# Side-chain requirements for a nanobody against a MurNAc-LAA domain

A polar binding site poses a problem of compensation: groups that give up contact with water need suitable partners in return. The site considered here, on a MurNAc-LAA domain-containing protein from Actinomycetes, mixes carboxylates, histidines and arginines with a few hydrophobic side chains, so a binder must reconcile charge with shape.

Target sequence: MPMTNSPFTRRRALLAAAAGAGVAVAPWAASPALAATPRVYIDPGHGGTDSGATGNGLQEKTVTLNIALQVRNMLASYPVLVRMSRTTDITRSLTYRSDDANAWGATIFIAIHINAGGGTGFESFRYPGVGATTQRLHSLMHSNVIAGMRTVSAVTDRGQKTADFHVLRETAMPAVLTENLFIDTVSNANLLKNASFLTATARGHTNGILRFLGL

Starting nanobody (VHH) sequence: QVQLQESGGGLVQPGGSLRLSCAASGFTFSDYQMSWVRQAPEKGLEWVSTISKRSISTYYKDSVKGRFTVSRDNAKNTLYLQMNSLKPEDAAQYYCARVPDLDGHPYHVPIELRGQGTQVTVSS

This is the structural model for those sequences.
Amino acid sequence: MPMTNSPFTRRRALLAAAAGAGVAVAPWAASPALAATPRVYIDPGHGGTDSGATGNGLQEKTVTLNIALQVRNMLASYPVLVRMSRTTDITRSLTYRSDDANAWGATIFIAIHINAGGGTGFESFRYPGVGATTQRLHSLMHSNVIAGMRTVSAVTDRGQKTADFHVLRETAMPAVLTENLFIDTVSNANLLKNASFLTATARGHTNGILRFLGL
Amino acid sequence: QVQLQESGGGLVQPGGSLRLSCAASGFTFSDYQMSWVRQAPEKGLEWVSTISKRSISTYYKDSVKGRFTVSRDNAKNTLYLQMNSLKPEDAAQYYCARVPDLDGHPYHVPIELRGQGTQVTVSS
């Protein structure tokens, strides 16, 4: 049977059990009405006393927050709930970020970072050994962010990778971390100072999130 | 007393190999991610490689990927760096470093603690 039936899945009205059609209607199950509203957790890296990486006159904490706030604003017109680890320049421990997302019951977790170490380009990470749902989120986030960036400038695609990062390990839902260029590489830093580039980067994150959620 | 002690440096010809070791004491080594960083004369500290607590993930600076291998032995509280195909630009004082749990930036990692270093010299 078709996955798609009438509005949604095989939910049942509280008072009725349909017989015979093969479409389940549970007496206590909700009708096939509303899927739970997705809960998107956005984690701008660093903040407060933790500047993150610095270079070329930038602090990572400032750039990550800028991108993350734009993603939240772009998502505001869609049927999703958004929570952020911080919305201002405050300190949040790694444990706080993962615990907060888990306690809130996030559908997906997106960490936003800026890289350092003298490279160039975009890369993104998932935790090693995760299942197909997380791999799908990772693929959609990666392709949409790099496509967004490329509306403004050529950007090297450093690939989709795995890493043992705290927020990827300790969160209980599909999680991806993006590394949005290298703050200590002049060409990359110039893009990170460009408002249109940051907006395109945020648009890419938003598009990846919406594609994953089917919105 | 928390200590990191590097060893294994020396003089090697281009294309040669060295294996650096770092003995850790005074803390629970297996609770920490560890990195190698290096400093050439008149340059700042440069990140080389990082390994996670349980060796699940390893990360390398692009210029050393494929030539260097980081590893650890948590039972011996020792971090290692196998350096193959050494080039003159690899000459530097090498430090092992204890780093906080990784939060991103596999290529530039904040350093909580480092050792005294061991010198790697690549002859011209």

Residues are numbered sequentially along each chain, without an antibody numbering scheme. All structures and outcomes are computational predictions, and none is confirmed by experiment. Each variant is made from, and compared with, the best design so far, called the baseline.

## Glutamate in place of Ser57, asparagine in place of Tyr107

This variant ranks lower than the starting design. In the baseline, Ser57 hydrogen-bonds to the backbone of target Asp164, and Tyr107 lies against target Ala116 and Gly117. The variant has no reliable pose, so repulsion between Glu57 and Asp164 and the loss of aromatic packing are only possible explanations.

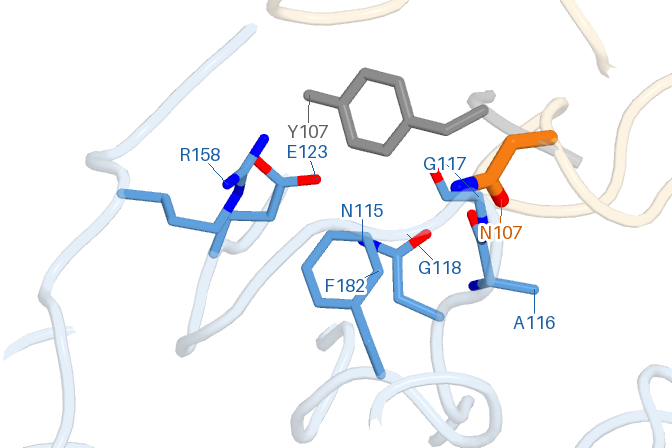
Asparagine (orange) in place of Tyr107 (gray), overlaid on the baseline pose, with target Ala116 and Gly117 (blue). Here and below, any dashes link polar atoms that lie close in one sampled model; a bond that most other predictions lack is treated as absent in the text.

## Lysine in place of Ser57, arginine in place of Pro106

The pair scores below the baseline. Pro106 has no persistent target contact, but its ring may restrain CDR3, while lysine may be too long to reproduce serine's bond to the target backbone. The new contacts cannot be assigned with confidence.

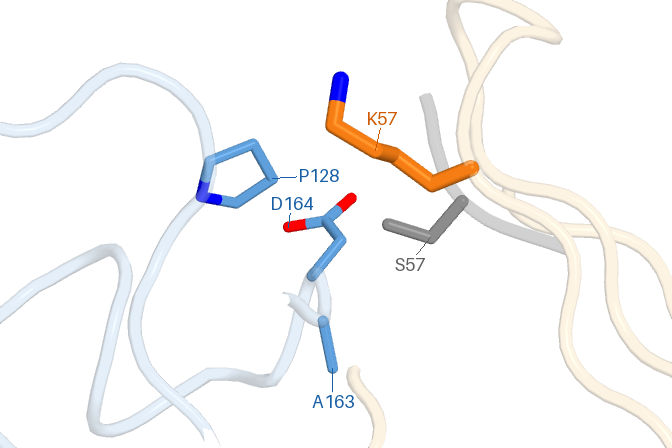
Lysine in place of Ser57, with target Pro128, Ala163 and Asp164.

## Arginine in place of Lys53, proline in place of Ile56

The ranking is essentially unchanged, and the baseline stays. Arginine, like lysine, leaves a positive charge near target Arg169. Proline gives up isoleucine's contact with target Pro128, which suggests that this contact contributes little.

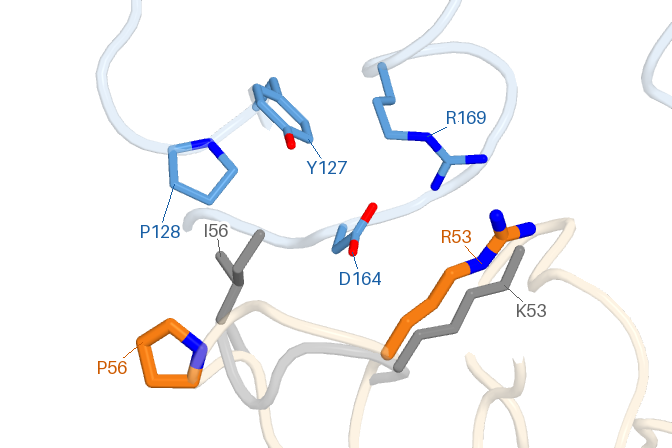
Arginine in place of Lys53 and proline in place of Ile56, with target Pro128 and Arg169.

## Phenylalanine in place of Gln33, serine in place of His105

This variant ranks far higher, and both edits are carried forward. In CDR1, Gln33 only grazes target Asp164, whereas the phenyl ring rests against it. In CDR3, His105 hydrogen-bonds to target Glu60, Ile114 and Glu179, whereas serine makes only light contacts, including with Asn115 and Glu179.

Better packing at position 33 may outweigh the lost bonds, or a smaller residue at 105 may let the loop settle more easily. The two contributions cannot be separated here.

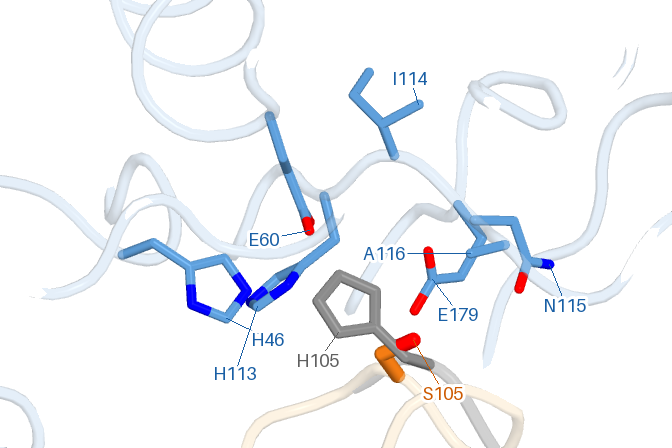
Serine in place of His105, with target Glu60, Ile114, Asn115 and Glu179.

## Arginine in place of Ser52, phenylalanine in place of Gly104

Together these edits score far below the new baseline. Ser52 sits against target Asp164, and Gly104 lightly contacts target His113, Phe165, Leu177 and Glu179. Both replacements add considerable bulk, making crowding plausible, although no dependable pose is available to show it.

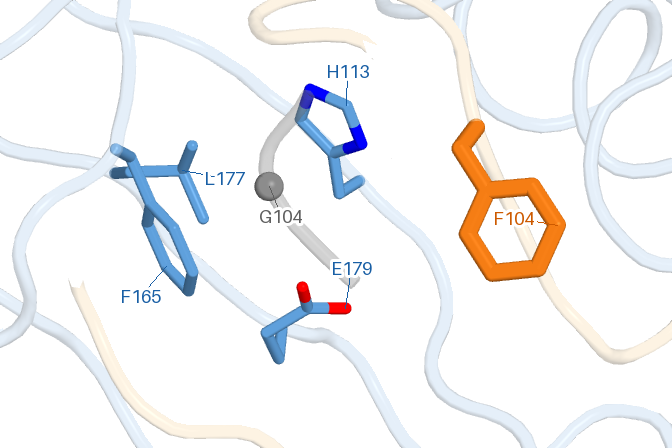
Phenylalanine in place of Gly104, overlaid on the baseline pose, with target His113, Phe165, Leu177 and Glu179.

## Glutamine in place of Tyr59, phenylalanine in place of His108

The variant ranks better and becomes the baseline. Tyr59 packs against target Ala163 and bonds to the Asp164 backbone, while glutamine merely brushes Ala163 and Phe165. Phe108 loses histidine's contact with target Ala53.

Elsewhere, binder Ser57 gains packing on Ala163 and Asp164 and recovers its bond to the Asp164 backbone, while binder Pro106 and Tyr107 lose contacts with target Phe165 and Glu123, respectively. CDR2 may be seated better, but the contacts do not clearly explain the gain.

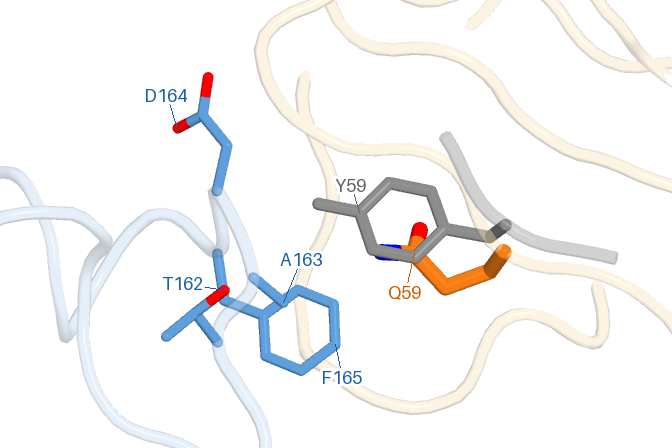
Glutamine in place of Tyr59, with target Ala163, Asp164 and Phe165.

## Isoleucine in place of Leu102, asparagine in place of Gly104

This combination ranks far worse. Leu102 normally lies against target Phe165 and forms a main-chain hydrogen bond with the backbone of target His166. Isoleucine's branching near the backbone, or asparagine's added volume, could disturb this stretch of CDR3, but the variant's placement is uncertain.

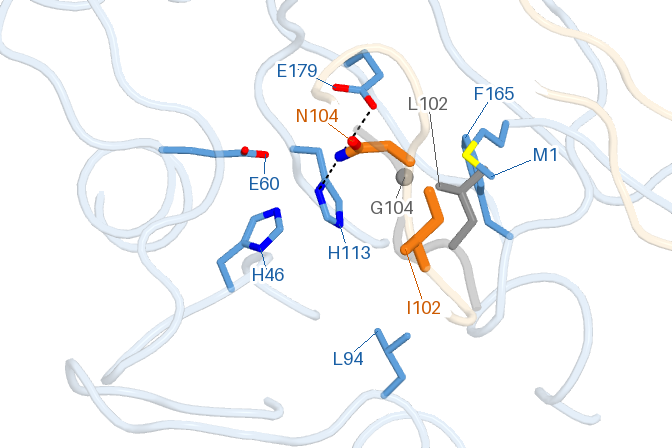
Isoleucine in place of Leu102 and asparagine in place of Gly104, with target His113, Phe165 and Glu179.

## Glutamate in place of Asp103, histidine in place of Phe108

The pair scores above the baseline, and both edits are kept. Asp103 contacts target Leu94 and bonds through its backbone to target His113. Longer by one methylene, glutamate forms a salt bridge with target Arg97, bonds to the backbone of target His46, and packs against His46, Leu94 and His113. It remains near the like charge of target Asp50.

The restored His108 hydrogen-bonds to His46 and lies against target Gly52 and Ala53, where phenylalanine has no lasting contact. Both edits supply polar partners, so either may contribute.

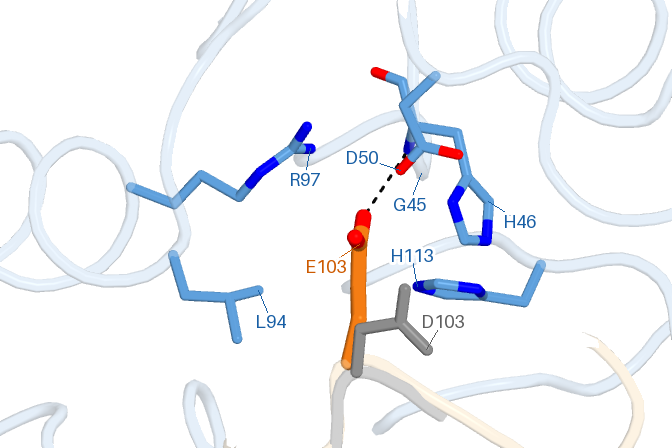
Glutamate in place of Asp103, with target His46, Asp50, Leu94 and Arg97.

## Tyrosine in place of Phe33, phenylalanine in place of Ser105

The result ranks far lower. In the current baseline, Ser105 bonds to target Glu179 through both backbone and side chain. Phenylalanine removes that hydroxyl, while tyrosine adds one to the ring resting on target Asp164. Without a trustworthy pose, either change could be responsible.

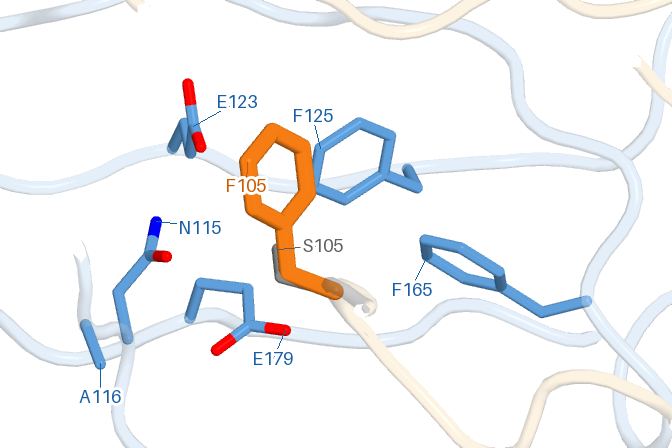
Phenylalanine in place of Ser105, with target Asn115, Phe165 and Glu179.

## Methionine in place of Ser57, phenylalanine in place of Leu102

This variant scores far below the baseline. Methionine packs along target Ala163 to Phe165 but lacks serine's bond to the Asp164 backbone. Phe102 retains leucine's contacts, yet neighbouring Glu103 exchanges its bond to target His46 for one to His113 and approaches target Asp43. Added hydrophobic surface apparently fails to offset the disturbed polar contacts.

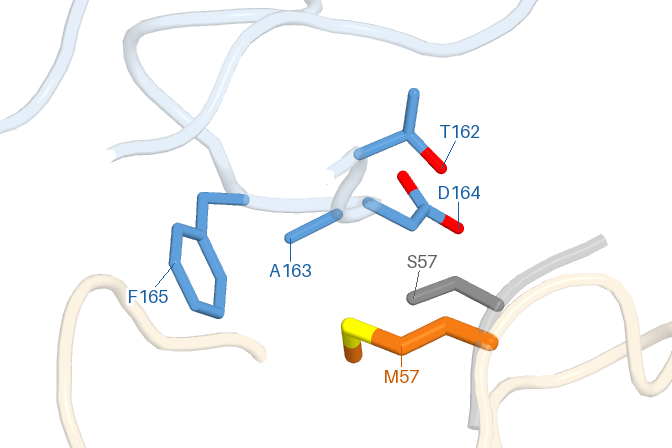
Methionine in place of Ser57, with target Ala163, Asp164 and Phe165.

## Histidine in place of both Ser105 and Tyr107

The variant ranks about level with the baseline and is not adopted. His105 keeps the backbone bond to target Glu179 and replaces serine's side-chain bond with one to target Asn115. His107 keeps contact with target Ala116 and trades Asn115 for Ala53. These exchanges seem to balance, which cautions against crediting the earlier large gain to Ser105 alone.

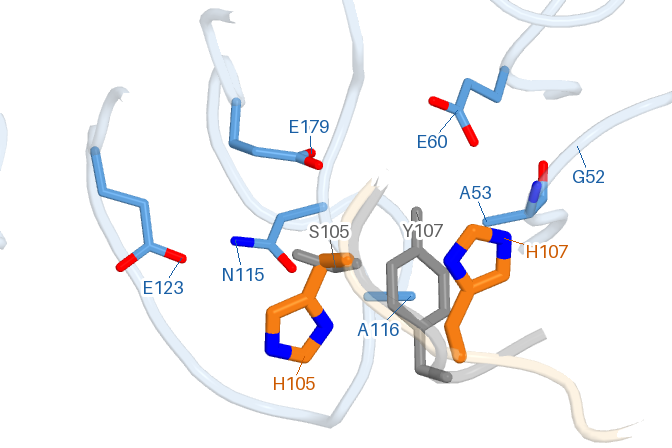
Histidine in place of Ser105 and Tyr107, with target Ala53, Asn115, Ala116 and Glu179.

## Threonine in place of Gly104, glutamine in place of Ser105

These edits leave the ranking about the same, so the baseline stands. Where glycine makes only glancing contacts, threonine packs against target His113 and hydrogen-bonds to Glu179. Gln105 gives up serine's bonds to Glu179, bonds to target Glu123 and lies against Phe125 and Phe165. Position 104 can therefore accept a side chain, perhaps because threonine takes over as the partner of Glu179.

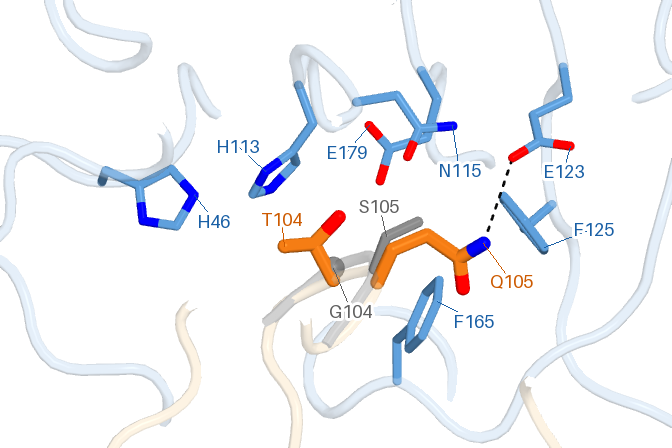
Threonine in place of Gly104 and glutamine in place of Ser105, with target His113, Glu123 and Glu179.

## Tyrosine in place of Phe33, serine in place of Glu103

The pair ranks far worse, and no convincing pose emerges. Short, neutral serine cannot reproduce glutamate's salt bridge with target Arg97. However, both variants containing Tyr33 fare badly, so its extra hydroxyl near target Asp164 may share the responsibility.

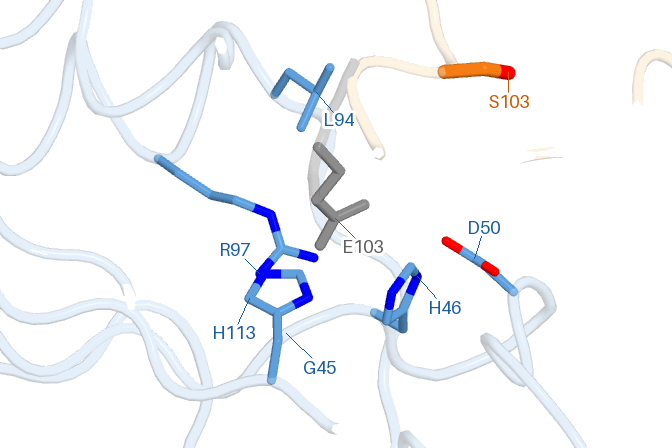
Serine in place of Glu103, overlaid on the baseline pose, with target His46, Leu94 and Arg97.

## Histidine in place of Phe33, methionine in place of Tyr107

This variant ranks lower. His33 only skims target Asp164, against which phenylalanine packs, and Met107 covers target Ala116 and Gly117 instead of Asn115 and Ala116. Binder Glu103 also loses its bonds to target His46 and Arg97, and Ser105 its side-chain bond to target Glu179, suggesting a wider shift of CDR3.

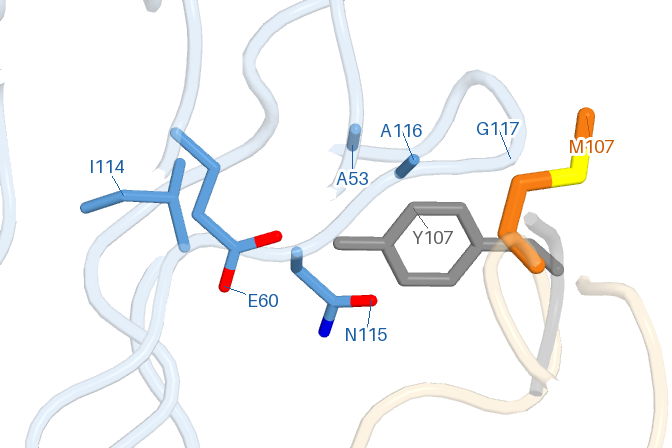
Methionine in place of Tyr107, with target Asn115, Ala116 and Gly117.

## Phenylalanine in place of Leu102, glutamate in place of Gly104

The combination scores far below the baseline and cannot be placed reliably. Glu104 would bring a carboxylate close to target Glu179, where repulsion is likely. Phe102 enlarges the side chain against target Phe165 and again accompanies a large decline, so it may also contribute.

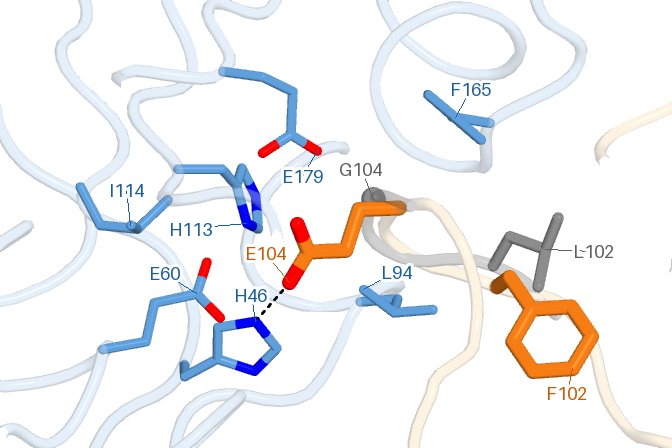
Phenylalanine in place of Leu102 and glutamate in place of Gly104, with target His113, Phe165 and Glu179.

## Methionine in place of Ser52, threonine in place of Ser57

These CDR2 edits rank far lower. Met52 adds target Ala163 to the existing Asp164 contact, but Thr57 loses serine's packing and backbone bond and scarcely reaches target Thr162. Binder Ile56 leaves target Tyr127, and Ser105 loses a bond to target Glu179. The small serines probably permit a closer fit.

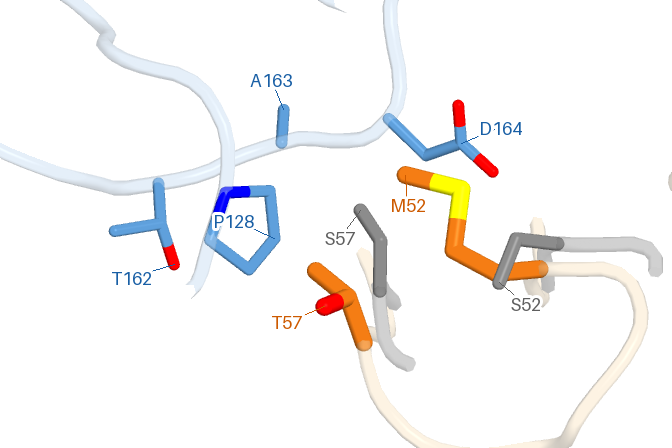
Methionine in place of Ser52 and threonine in place of Ser57, with target Thr162, Ala163 and Asp164.

## Lysine in place of Asp101, asparagine in place of Tyr107

The variant ranks far worse. Asp101 hydrogen-bonds to target His166 and forms a salt bridge with Arg169, an attraction that lysine would turn into repulsion. Asn107 also removes the ring lying on target Asn115 and Ala116. Both explanations are inferred from the baseline, since the variant's pose is unresolved.

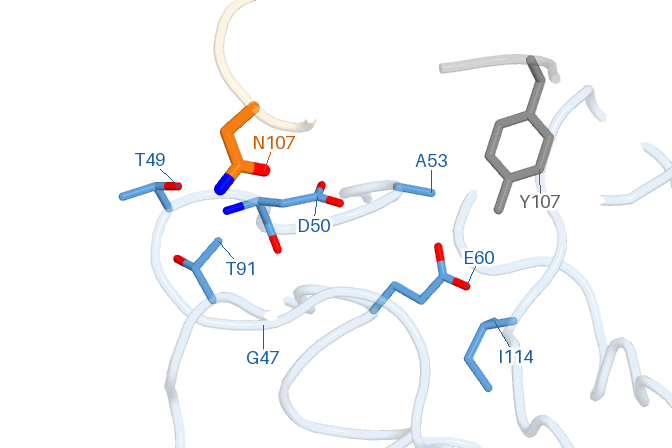
Asparagine in place of Tyr107, overlaid on the baseline pose, with target Asp50, Ala53 and Glu60.

## Glutamate in place of Asp101, aspartate in place of Glu103

This exchange scores far below the baseline. Glu101 keeps the salt bridge with target Arg169 but loses aspartate's contacts with His166. Asp103 still bonds to target His46 and His113 but no longer pairs with Arg97. Because net charge is conserved, side-chain length appears to matter at one or both positions.

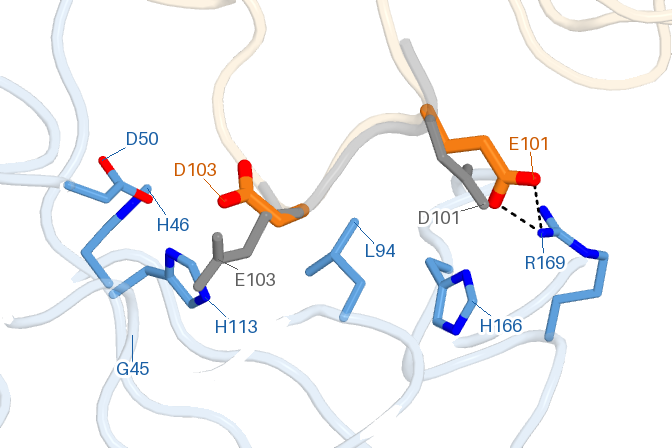
Glutamate in place of Asp101 and aspartate in place of Glu103, with target His46, His113, His166 and Arg169.

## The final design and the preferences of the site

The best design is the baseline established by glutamate in place of Asp103 and the return of His108. It ranks far higher than the start, from which it differs by Phe33, Gln59, Glu103 and Ser105, and its interface is predicted with confidence.

Final sequence: QVQLQESGGGLVQPGGSLRLSCAASGFTFSDYFMSWVRQAPEKGLEWVSTISKRSISTQYKDSVKGRFTVSRDNAKNTLYLQMNSLKPEDAAQYYCARVPDLEGSPYHVPIELRGQGTQVTVSS

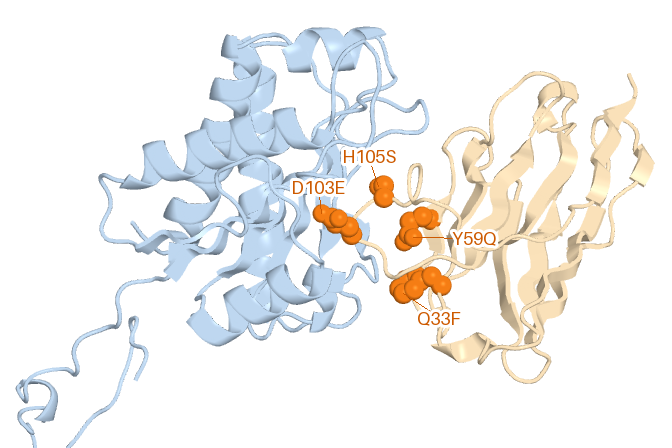
The final complex, with the target pale blue, the binder pale orange and side chains that differ from the start as orange spheres.

The predictions favor an interface carried largely by CDR3, with two acids of particular lengths: aspartate at 101 for target His166 and Arg169, and glutamate at 103 for target His46 and Arg97. Between them, leucine at 102 suits target Phe165. Glycine at 104 and serine at 105 fit beside target Glu179, although polar alternatives that maintain hydrogen bonding to it are tolerated in the combinations tested. Tyrosine or histidine at 107 covers target Ala116, and histidine at 108 offers another partner for His46.

Around target Asp164, the predictions favor phenylalanine at binder position 33 and small serines at 52 and 57, accompanied by glutamine at 59. They disfavor enlarging those serines, placing phenylalanine at 102, 104 or 105, adding an acid at 104, and removing the negative charge at 101 or 103. Since the edits come in pairs, these preferences are firmer for the combinations than for any single residue.